# A nanobody against bacterial single-stranded DNA-binding protein

A tryptophan on a strand of the target, bacterial single-stranded DNA-binding protein, was the most distinctive residue of this site, its ring surrounded by framework and CDR side chains of the starting nanobody. All structures and outcomes described here were computed, not measured.

Target sequence: MQNIAEFRIIGRVNKVTEHEKVAKISVAANYNRQEDGEWVTDTHWNEVTLFGRLIERATKIDKGDLIHVTGRVRQNSYDTADGKRYTVELIADGLAVLTKASENHDR

Starting nanobody: DVQLVESGGGLVQPGGSLRLSCAASGRTFSTLEMGWFRQAPGKAREFVVAIDPDGVTNDAVSLEGRFTISRDNAKNTVYLQINSLRPEDTAVYYCASRRAISPDAPPTRRPKSYWGQGTLVTVSS

Predicted complex (target, then binder):
Amino acid sequence: MQNIAEFRIIGRVNKVTEHEKVAKISVAANYNRQEDGEWVTDTHWNEVTLFGRLIERATKIDKGDLIHVTGRVRQNSYDTADGKRYTVELIADGLAVLTKASENHDR
Amino acid sequence: DVQLVESGGGLVQPGGSLRLSCAASGRTFSTLEMGWFRQAPGKAREFVVAIDPDGVTNDAVSLEGRFTISRDNAKNTVYLQINSLRPEDTAVYYCASRRAISPDAPPTRRPKSYWGQGTLVTVSS
């Protein structure tokens, strides 16, 4: 029996933030539906954290690119004056660009 | 305005396959996001699958990859390939279009959507 805490995202990049030892990529998850006779999309941004060798790959990623990212889900905690706070992290293990952004989207 | 005409619906046995077509006119097709929705009797219209101008697809997870969208920009046509048909796939299938939106567009940005008249798919033995 194997323990698993994984994520997989295919989505378009909103933002890439690079630091010396970490990079972060905000990736859209789009959920389509009809509302009041219109096609609408709910977009949820998922922040993915990149360490090590994947930081260099982030330098090749631009806003609007379609990426495939996989990795592990990790909850972490830290102490405050009012008690523990919890965060959920998406840590990338694999990253690939599937499609580079184009100019056809409405801005 | 965009005009959309679906075709290809009909009666199919469970486990079968069907390809729907949607011809578009009235606006530059290559800039449109195209999609398929469906409405089963007595239910709300639900999202099935979409394809944007770059050919990137987004499908409803509950449909387990049985629905594949493709586009032919030279013919201004979008297709829906439906595989492993089940009785619960019985519905009127609607083609939809809208201008593609940027991933970082404000949530209040809602491009007008256009809809076809629908094509009936019936899955029955």

Numbering ran sequentially along each chain, without an antibody scheme. In each round a script made swaps in the incumbent, the best binder so far, and they were carried forward only if the variant displaced it.

## Around target Trp39 and Arg12

Round 1 introduced R98P+R110P in CDR3. Binder Arg98 had lain against target Trp39 and hydrogen-bonded to its backbone and to target Asn32 and Thr41, while binder Arg110 touched target Val40. The variant was predicted to bind far worse and could not be placed reliably. Proline cannot donate hydrogen bonds and restricts the backbone, and either effect may have mattered.

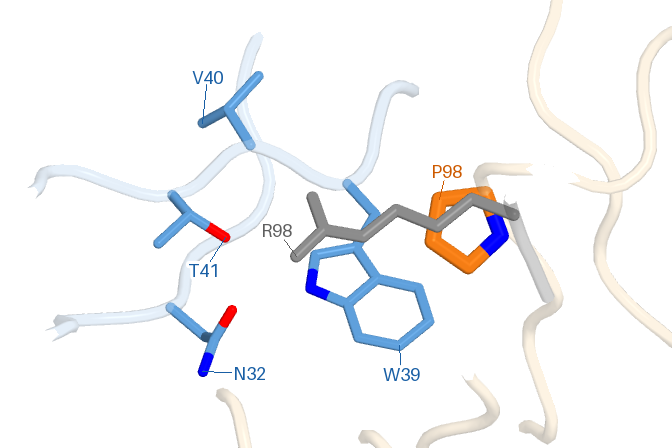
R98P overlaid on the incumbent's pose near target Asn32, Trp39 and Thr41, with the old side chain gray, the new one orange and target residues blue. Dashes in these pictures mark polar contacts in a single prediction; the text counts only contacts that most of the models share.

Round 2 combined P53D+R98V, replacing the same arginine and a CDR2 proline that rested against target Asn104. The predicted interface fell far below the incumbent's, and its geometry was uncertain. Valine suits a strand better than proline does, but its short, nonpolar side chain presumably could not replace arginine's hydrogen bonds either.

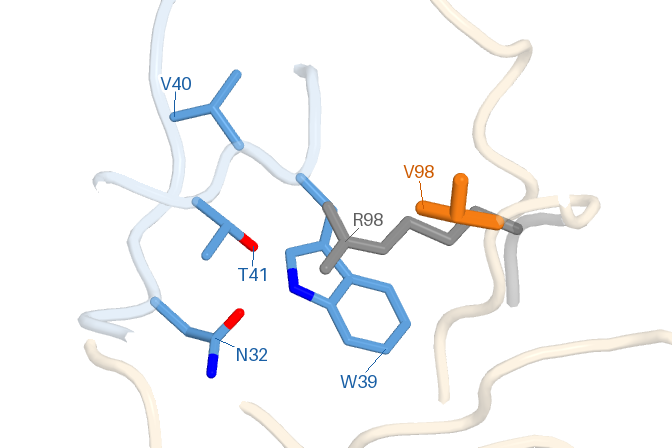
R98V overlaid on the incumbent's pose near target Asn32, Trp39 and Thr41.

Round 3 tested E33Y+D52S. Binder Glu33 had flanked target Trp39, and binder Asp52 had formed a salt bridge with target Arg12. Once the swaps were made, the modelled interaction was severely undermined, leaving no dependable pose. Tyrosine may have crowded the tryptophan, while serine offered the arginine no countercharge.

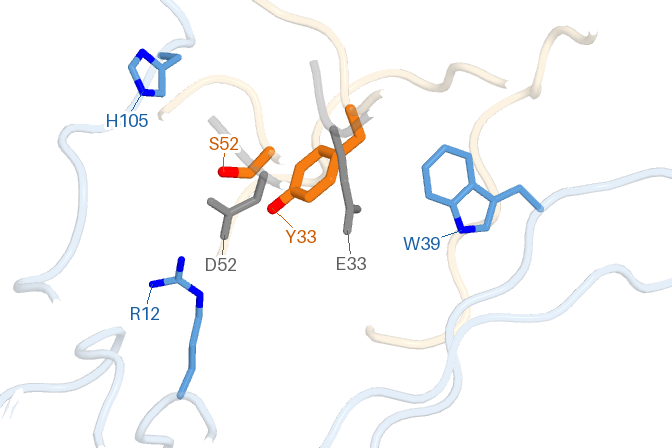
E33Y+D52S with target Arg12, Trp39 and His105.

Round 4 brought P103I+K112Y to CDR3, where Pro103 leaned on target Arg12 and Lys112 only grazed target Glu38. This variant probably bound far worse, according to a prediction that settled on no clear arrangement. Losing proline's ring might have loosened the loop, although an effect of the tyrosine could not be excluded.

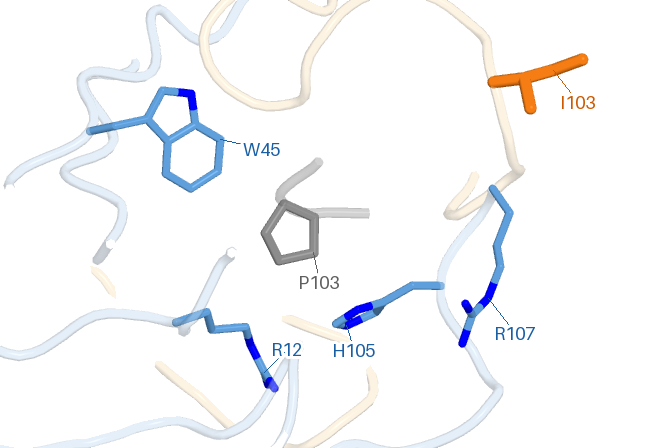
P103I overlaid on the incumbent's pose near target Arg12, Trp45 and His105.

Round 5 paired D54N+S113N. Binder Asp54 had formed a salt bridge with target Arg12 and a hydrogen bond with target Ser102. Binder Ser113 had hydrogen-bonded to target Glu38 and the backbone of target Trp39. The computed interface was far poorer than the incumbent's, with no trustworthy placement. Asparagine plausibly lacked the charge needed at the first position or was too large for the second.

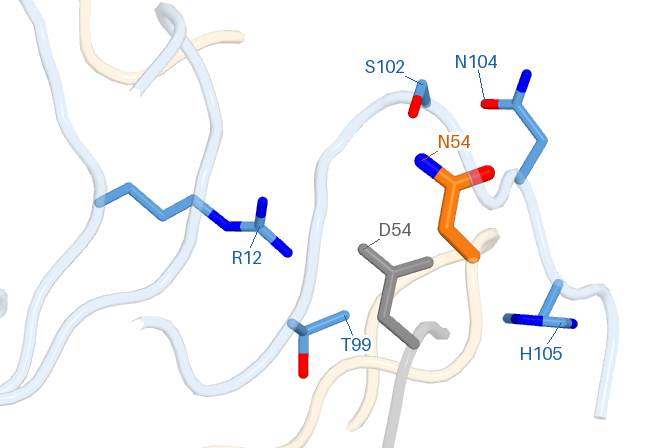
D54N with target Arg12, Thr99 and Ser102.

Round 6 applied M34F+R98K, exchanging a CDR1 methionine at the fringe of target Trp39 and the arginine lying against that ring. With these swaps, the predicted interaction weakened greatly and no convincing complex emerged. Lysine kept the charge but lacked the flat guanidinium group and its several donors, a possible deficit shared with proline and valine. Phenylalanine could also have disturbed the nanobody's core.

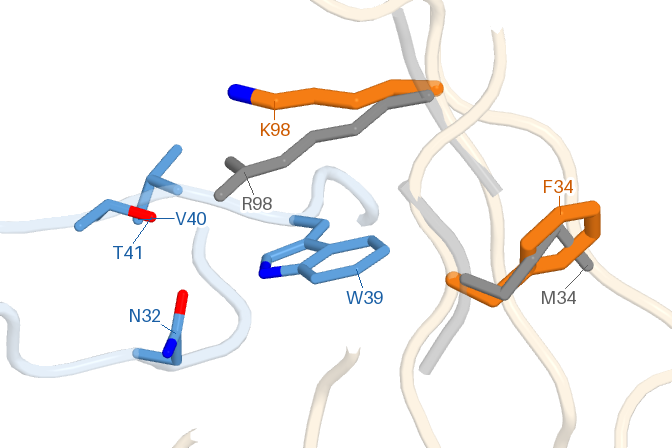
M34F+R98K overlaid on the incumbent's pose near target Asn32, Trp39 and Thr41.

Round 7 made D52L+P103S, altering binder residues that met target Arg12 through a salt bridge and through packing, respectively. The variant was expected to bind worse. Binder Leu52 found no lasting partner, and Ser103 merely brushed target Trp45. Binder Asp54 also lost its bonds to target Arg12 and Ser102, and binder Asn58 its bond to the target Asn30 backbone, suggesting that the disturbance spread along CDR2.

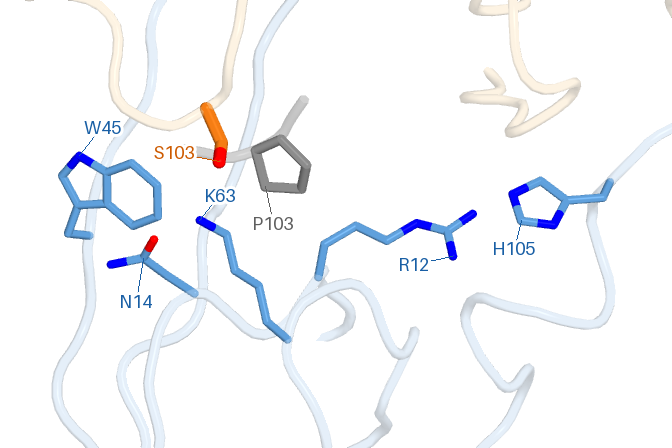
P103S with target Arg12, Trp45 and Lys63.

Round 8 introduced P111A+S113Y. Binder Pro111 had skimmed target Glu38, whereas Ser113 was hydrogen-bonded along the strand carrying target Glu38 and Trp39. The modelled interface was far inferior to the incumbent's, and the binder's position was unresolved. Like asparagine, tyrosine may have been too large to sit so near the target backbone.

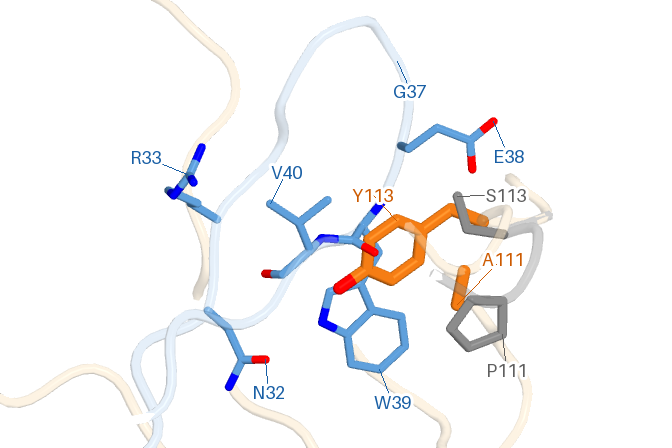
P111A+S113Y overlaid on the incumbent's pose near target Gly37, Glu38 and Trp39.

## The target's C-terminal tail and its surroundings

Round 9 tested D52E+S102M. Binder Asp52 had paired with target Arg12, and binder Ser102 had made a backbone-to-backbone hydrogen bond with target Asp106. Once both were in place, the predicted interaction was strengthened, and this variant became the incumbent.

Binder Glu52 kept the salt bridge and added a hydrogen bond to target His105. Binder Met102 kept the backbone bond while nestling among target Gly64, Ala101, His105 and Arg107. Binder Ile101 and Ala105 gained contact with target Asp106 and Trp45, respectively, although some interactions lapsed, including the hydrogen bond from binder Asp54 to target Ser102. The long, flexible methionine plausibly filled space that serine left empty, but the swaps were not tested separately.

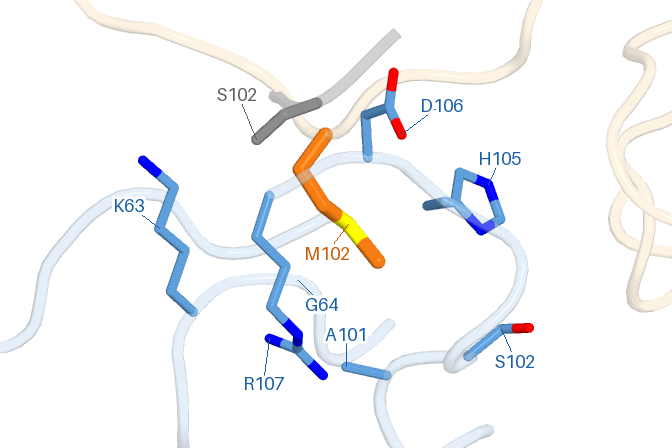
S102M with target Gly64, Ala101, His105, Asp106 and Arg107.

Round 10 combined S97L+R109H. In the new incumbent, Ser97 lay at the edge of target Trp39, and Arg109 only lightly met target Asp106 and Arg107. The variant was predicted to bind far worse and had no well-defined pose. Such marginal contacts did not explain the loss, which might have reflected a change in CDR3 shape.

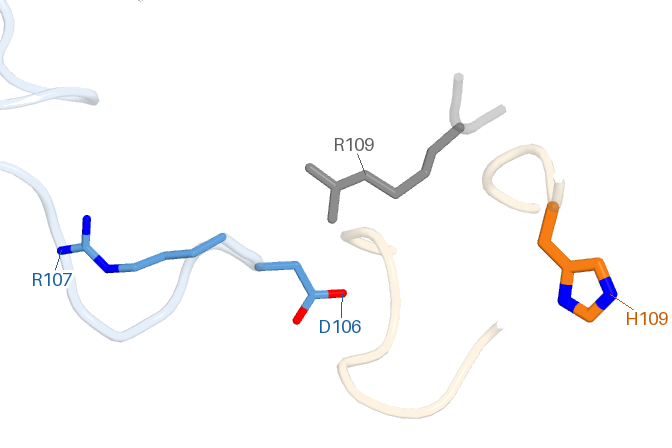
R109H overlaid on the incumbent's pose near target Asp106 and Arg107.

Round 11 made E52N+P53Y in CDR2. Binder Glu52 had linked target Arg12 and His105, while Pro53 lay against target Asn104 and His105. The computed interface ranked far beneath the incumbent's, and no reliable docking was found. Removing the charge beside the target arginine was one likely cause, and replacing a rigid proline in the turn was another.

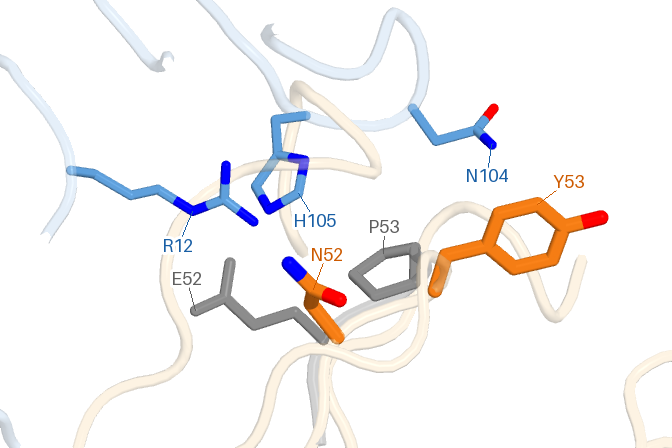
E52N+P53Y overlaid on the incumbent's pose near target Arg12, Asn104 and His105.

## Target Lys63, Trp45 and the adjoining tail

Round 12 paired G35N+D104I. Binder Gly35 had made glancing contact with target Trp39, and binder Asp104 a salt bridge with target Lys63. After these swaps, the modelled interaction was badly undermined and the complex ill defined. Isoleucine could not pair with the lysine, and asparagine may have intruded on space that glycine left free.

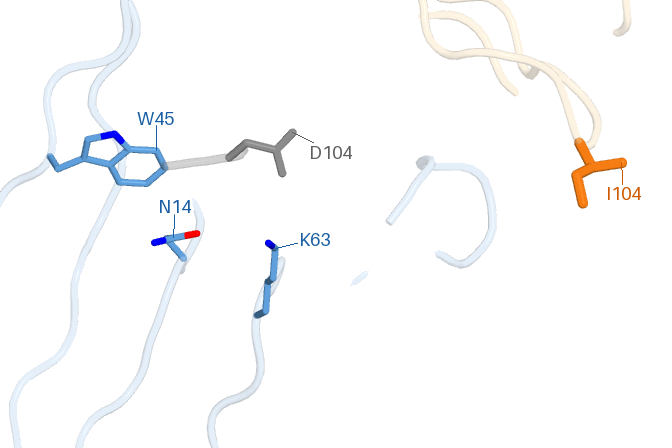
D104I overlaid on the incumbent's pose near target Asn14, Trp45 and Lys63.

Round 13 applied E52D+D104L, shortening the binder acid that engaged target Arg12 and His105 and replacing the one that engaged target Lys63. The variant probably bound worse, as modelled. Binder Asp52 retained its salt bridge but not the histidine bond, and Leu104 settled against target Arg12, Val13, Asn14, Ala28 and Trp45. Binder Pro53 and Ala100 lost contact with target His105. The new packing apparently did not repay the lost lysine pairing and looser hold on the tail.

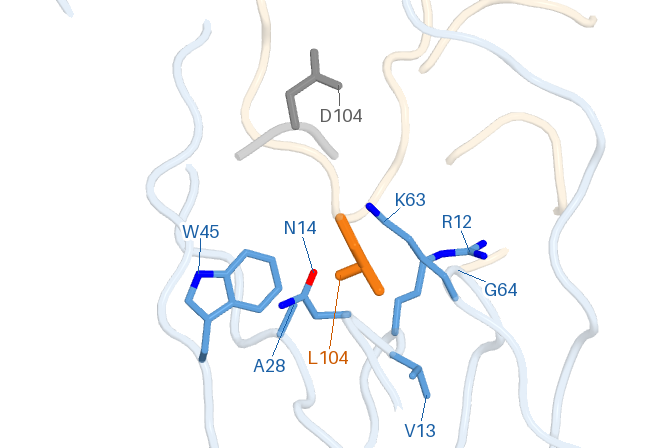
D104L with target Arg12, Asn14, Trp45 and Lys63, the old binder overlaid on the new pose.

Round 14 introduced S30H+D54N. Binder Ser30 had just reached target Asn104, while Asp54 paired with target Arg12 and touched target Ser102. The predicted interface was poorer than the incumbent's. Binder His30 made no persistent contact, Asn54 only skirted target Arg12 and Thr99, and binder Glu52 and Pro53 lost their interactions with target His105. Because asparagine nearly matches aspartate in shape, the missing charge was a likely contributor.

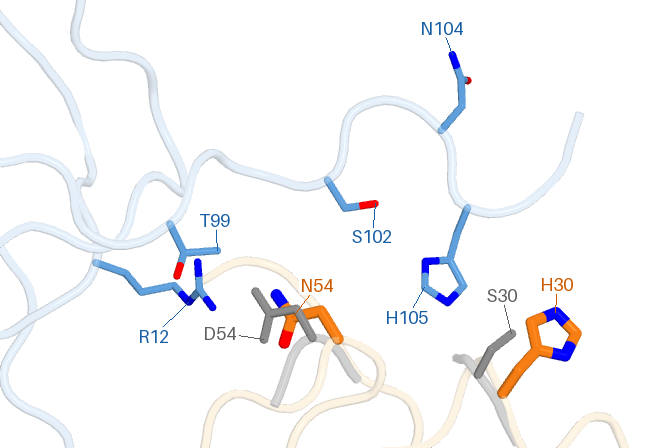
S30H+D54N with target Arg12, Thr99, Ser102 and Asn104.

Round 15 tested P103Y+D104E. Binder Pro103 had been seated against target Arg12, Ala28 and Trp45, and Asp104 paired with target Lys63. With both swaps made, the computed interaction weakened. Binder Tyr103 lay instead against target Gly64, Asn104 and His105 and hydrogen-bonded to the target Ala101 backbone. Binder Glu104 had no stable partner, and binder Arg99 lost its salt bridge to target Asp106. The loop seemed to have shifted, so conserving the charge did not preserve the lysine pairing.

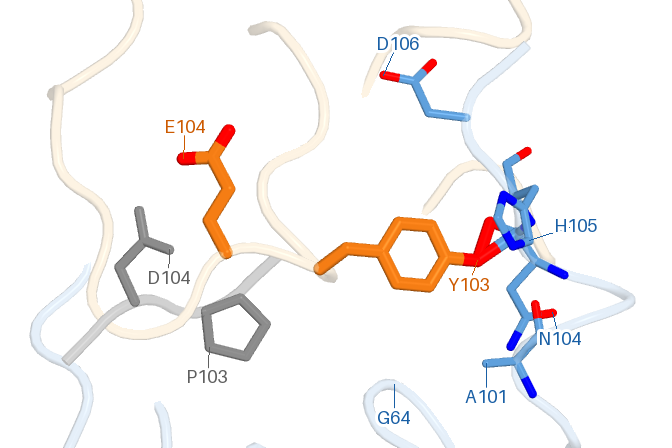
P103Y+D104E with target Gly64, Ala101, Asn104 and His105, the old binder overlaid on the new pose.

## The face around target Arg12 and His105

Round 16 combined S30Q+E52D. Binder Ser30 had grazed target Asn104, and Glu52 had bonded to target Arg12 and His105. The variant was predicted to bind better and became the incumbent. Binder Gln30 remained peripheral, while the restored Asp52 kept the salt bridge and rested against target His105. Binder Asp54 gained contact with target Thr99 and hydrogen bonds to the side chain and backbone of target Ser102. The shorter acid may have let CDR2 seat more closely, but E52D had also appeared in the lower-ranked variant of round 13 and could not be credited alone.

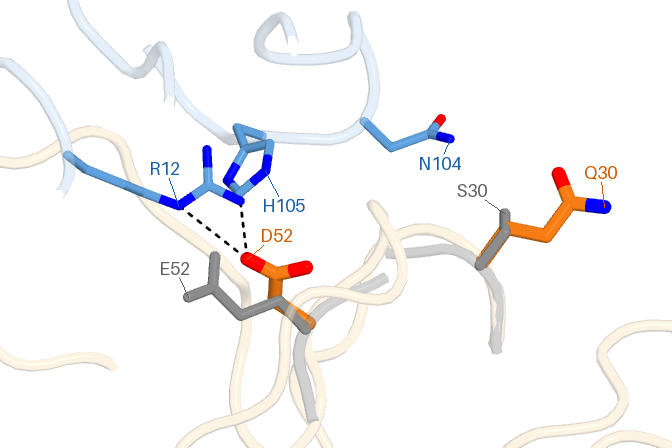
S30Q+E52D with target Arg12, Asn104 and His105.

Round 17 made D54E+S97G. Binder Asp54 now engaged target Arg12, Thr99, Ser102 and His105, whereas Ser97 was still marginal to target Trp39. The modelled interface was far worse than the incumbent's. Binder Glu54 kept the salt bridge and hydrogen bonds, although both it and binder Val56 lost contact with target Thr99. These small changes hardly accounted for the drop, and glycine may have made the base of CDR3 too flexible.

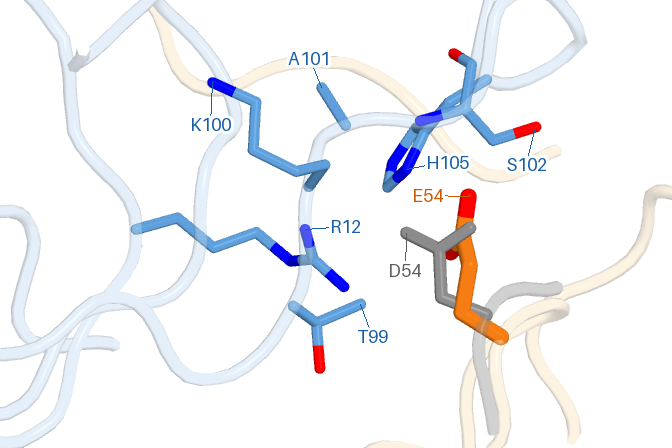
D54E with target Arg12, Thr99, Ser102 and His105.

Round 18 applied M102S+A105S. Binder Met102 had been tucked among target Lys63, Gly64, Ala101, His105 and Arg107, with its backbone bonded to target Asp106, and binder Ala105 touched target Trp45. Once the serines were introduced, the predicted interaction was greatly undermined. Binder Ser102 only brushed the tail, Ser105 had no consistent contact, and binder Pro53 and Asp54 lost part of their hold. The result suggested that nonpolar packing mattered at one or both positions.

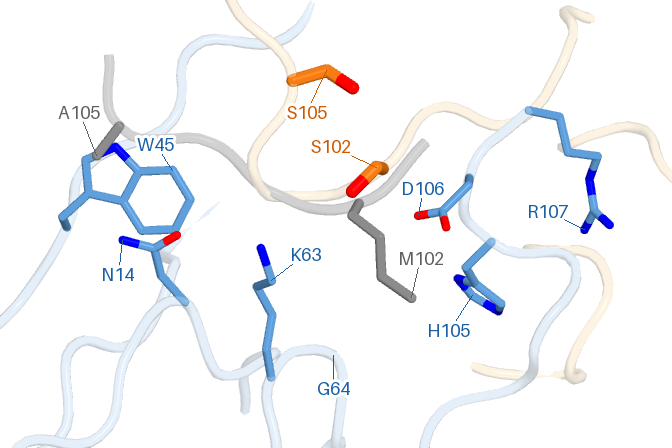
M102S+A105S with target Trp45, Lys63, Gly64, His105 and Arg107.

Round 19 paired M34Y+D52Q. Binder Met34 had bordered target Trp39, while Asp52 paired with target Arg12 and touched target His105. The variant was expected to bind far worse. Binder Tyr34 stayed marginal to the tryptophan, Gln52 made only a hydrogen bond to the arginine, and binder Asp54 lost its bonds to target Ser102. Every neutral residue tried at position 52 had accompanied a decline, pointing to a need for charge, although the aromatic at position 34 may also have contributed.

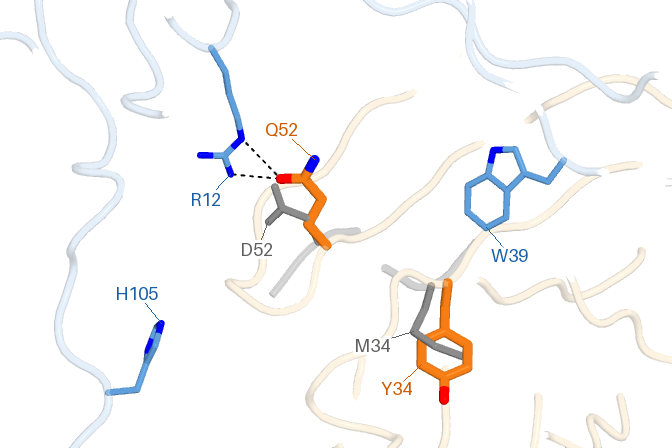
M34Y+D52Q with target Arg12, Trp39 and His105.

## The whole interface

The best design came from round 16. With position 52 back to aspartate, it differed from the start only by S30Q+S102M. It was predicted to bind far better than the starting nanobody, with moderate confidence in the modelled interface.

Final nanobody: DVQLVESGGGLVQPGGSLRLSCAASGRTFQTLEMGWFRQAPGKAREFVVAIDPDGVTNDAVSLEGRFTISRDNAKNTVYLQINSLRPEDTAVYYCASRRAIMPDAPPTRRPKSYWGQGTLVTVSS

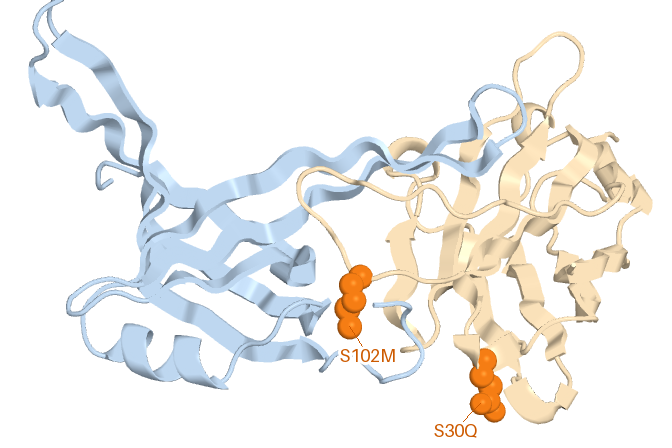
The final complex, with the target pale blue, the binder pale orange and side chains differing from the start as orange spheres.

Because swaps always came in pairs, the preferences of individual positions remained inferences. Around target Trp39, the predictions favored an enclosure of binder Glu33, Phe37, Ala50, Ala96 and Trp115, with arginine at 98 donating hydrogen bonds and a small serine at 113 beside the target strand. Opposite target Arg12, they favored acids at binder positions 52 and 54, with either length tolerated at 52 and aspartate preferred at 54. Along the target's tail, they favored a long, nonpolar methionine at binder position 102, its backbone bonded to target Asp106. The adjoining binder residues fared best as Pro103 and Ala105 against target Trp45, with Asp104 facing target Lys63.

The predictions disfavored neutralizing those acids, substituting even lysine for binder Arg98, replacing binder Pro53 or Pro103, enlarging binder residues 34, 35 or 113, and changing binder Ser97. New packing was not enough in variants that gave up established salt bridges. The favored design added packing against the tail while keeping the charge pairs with target Arg12, Lys63 and Asp106.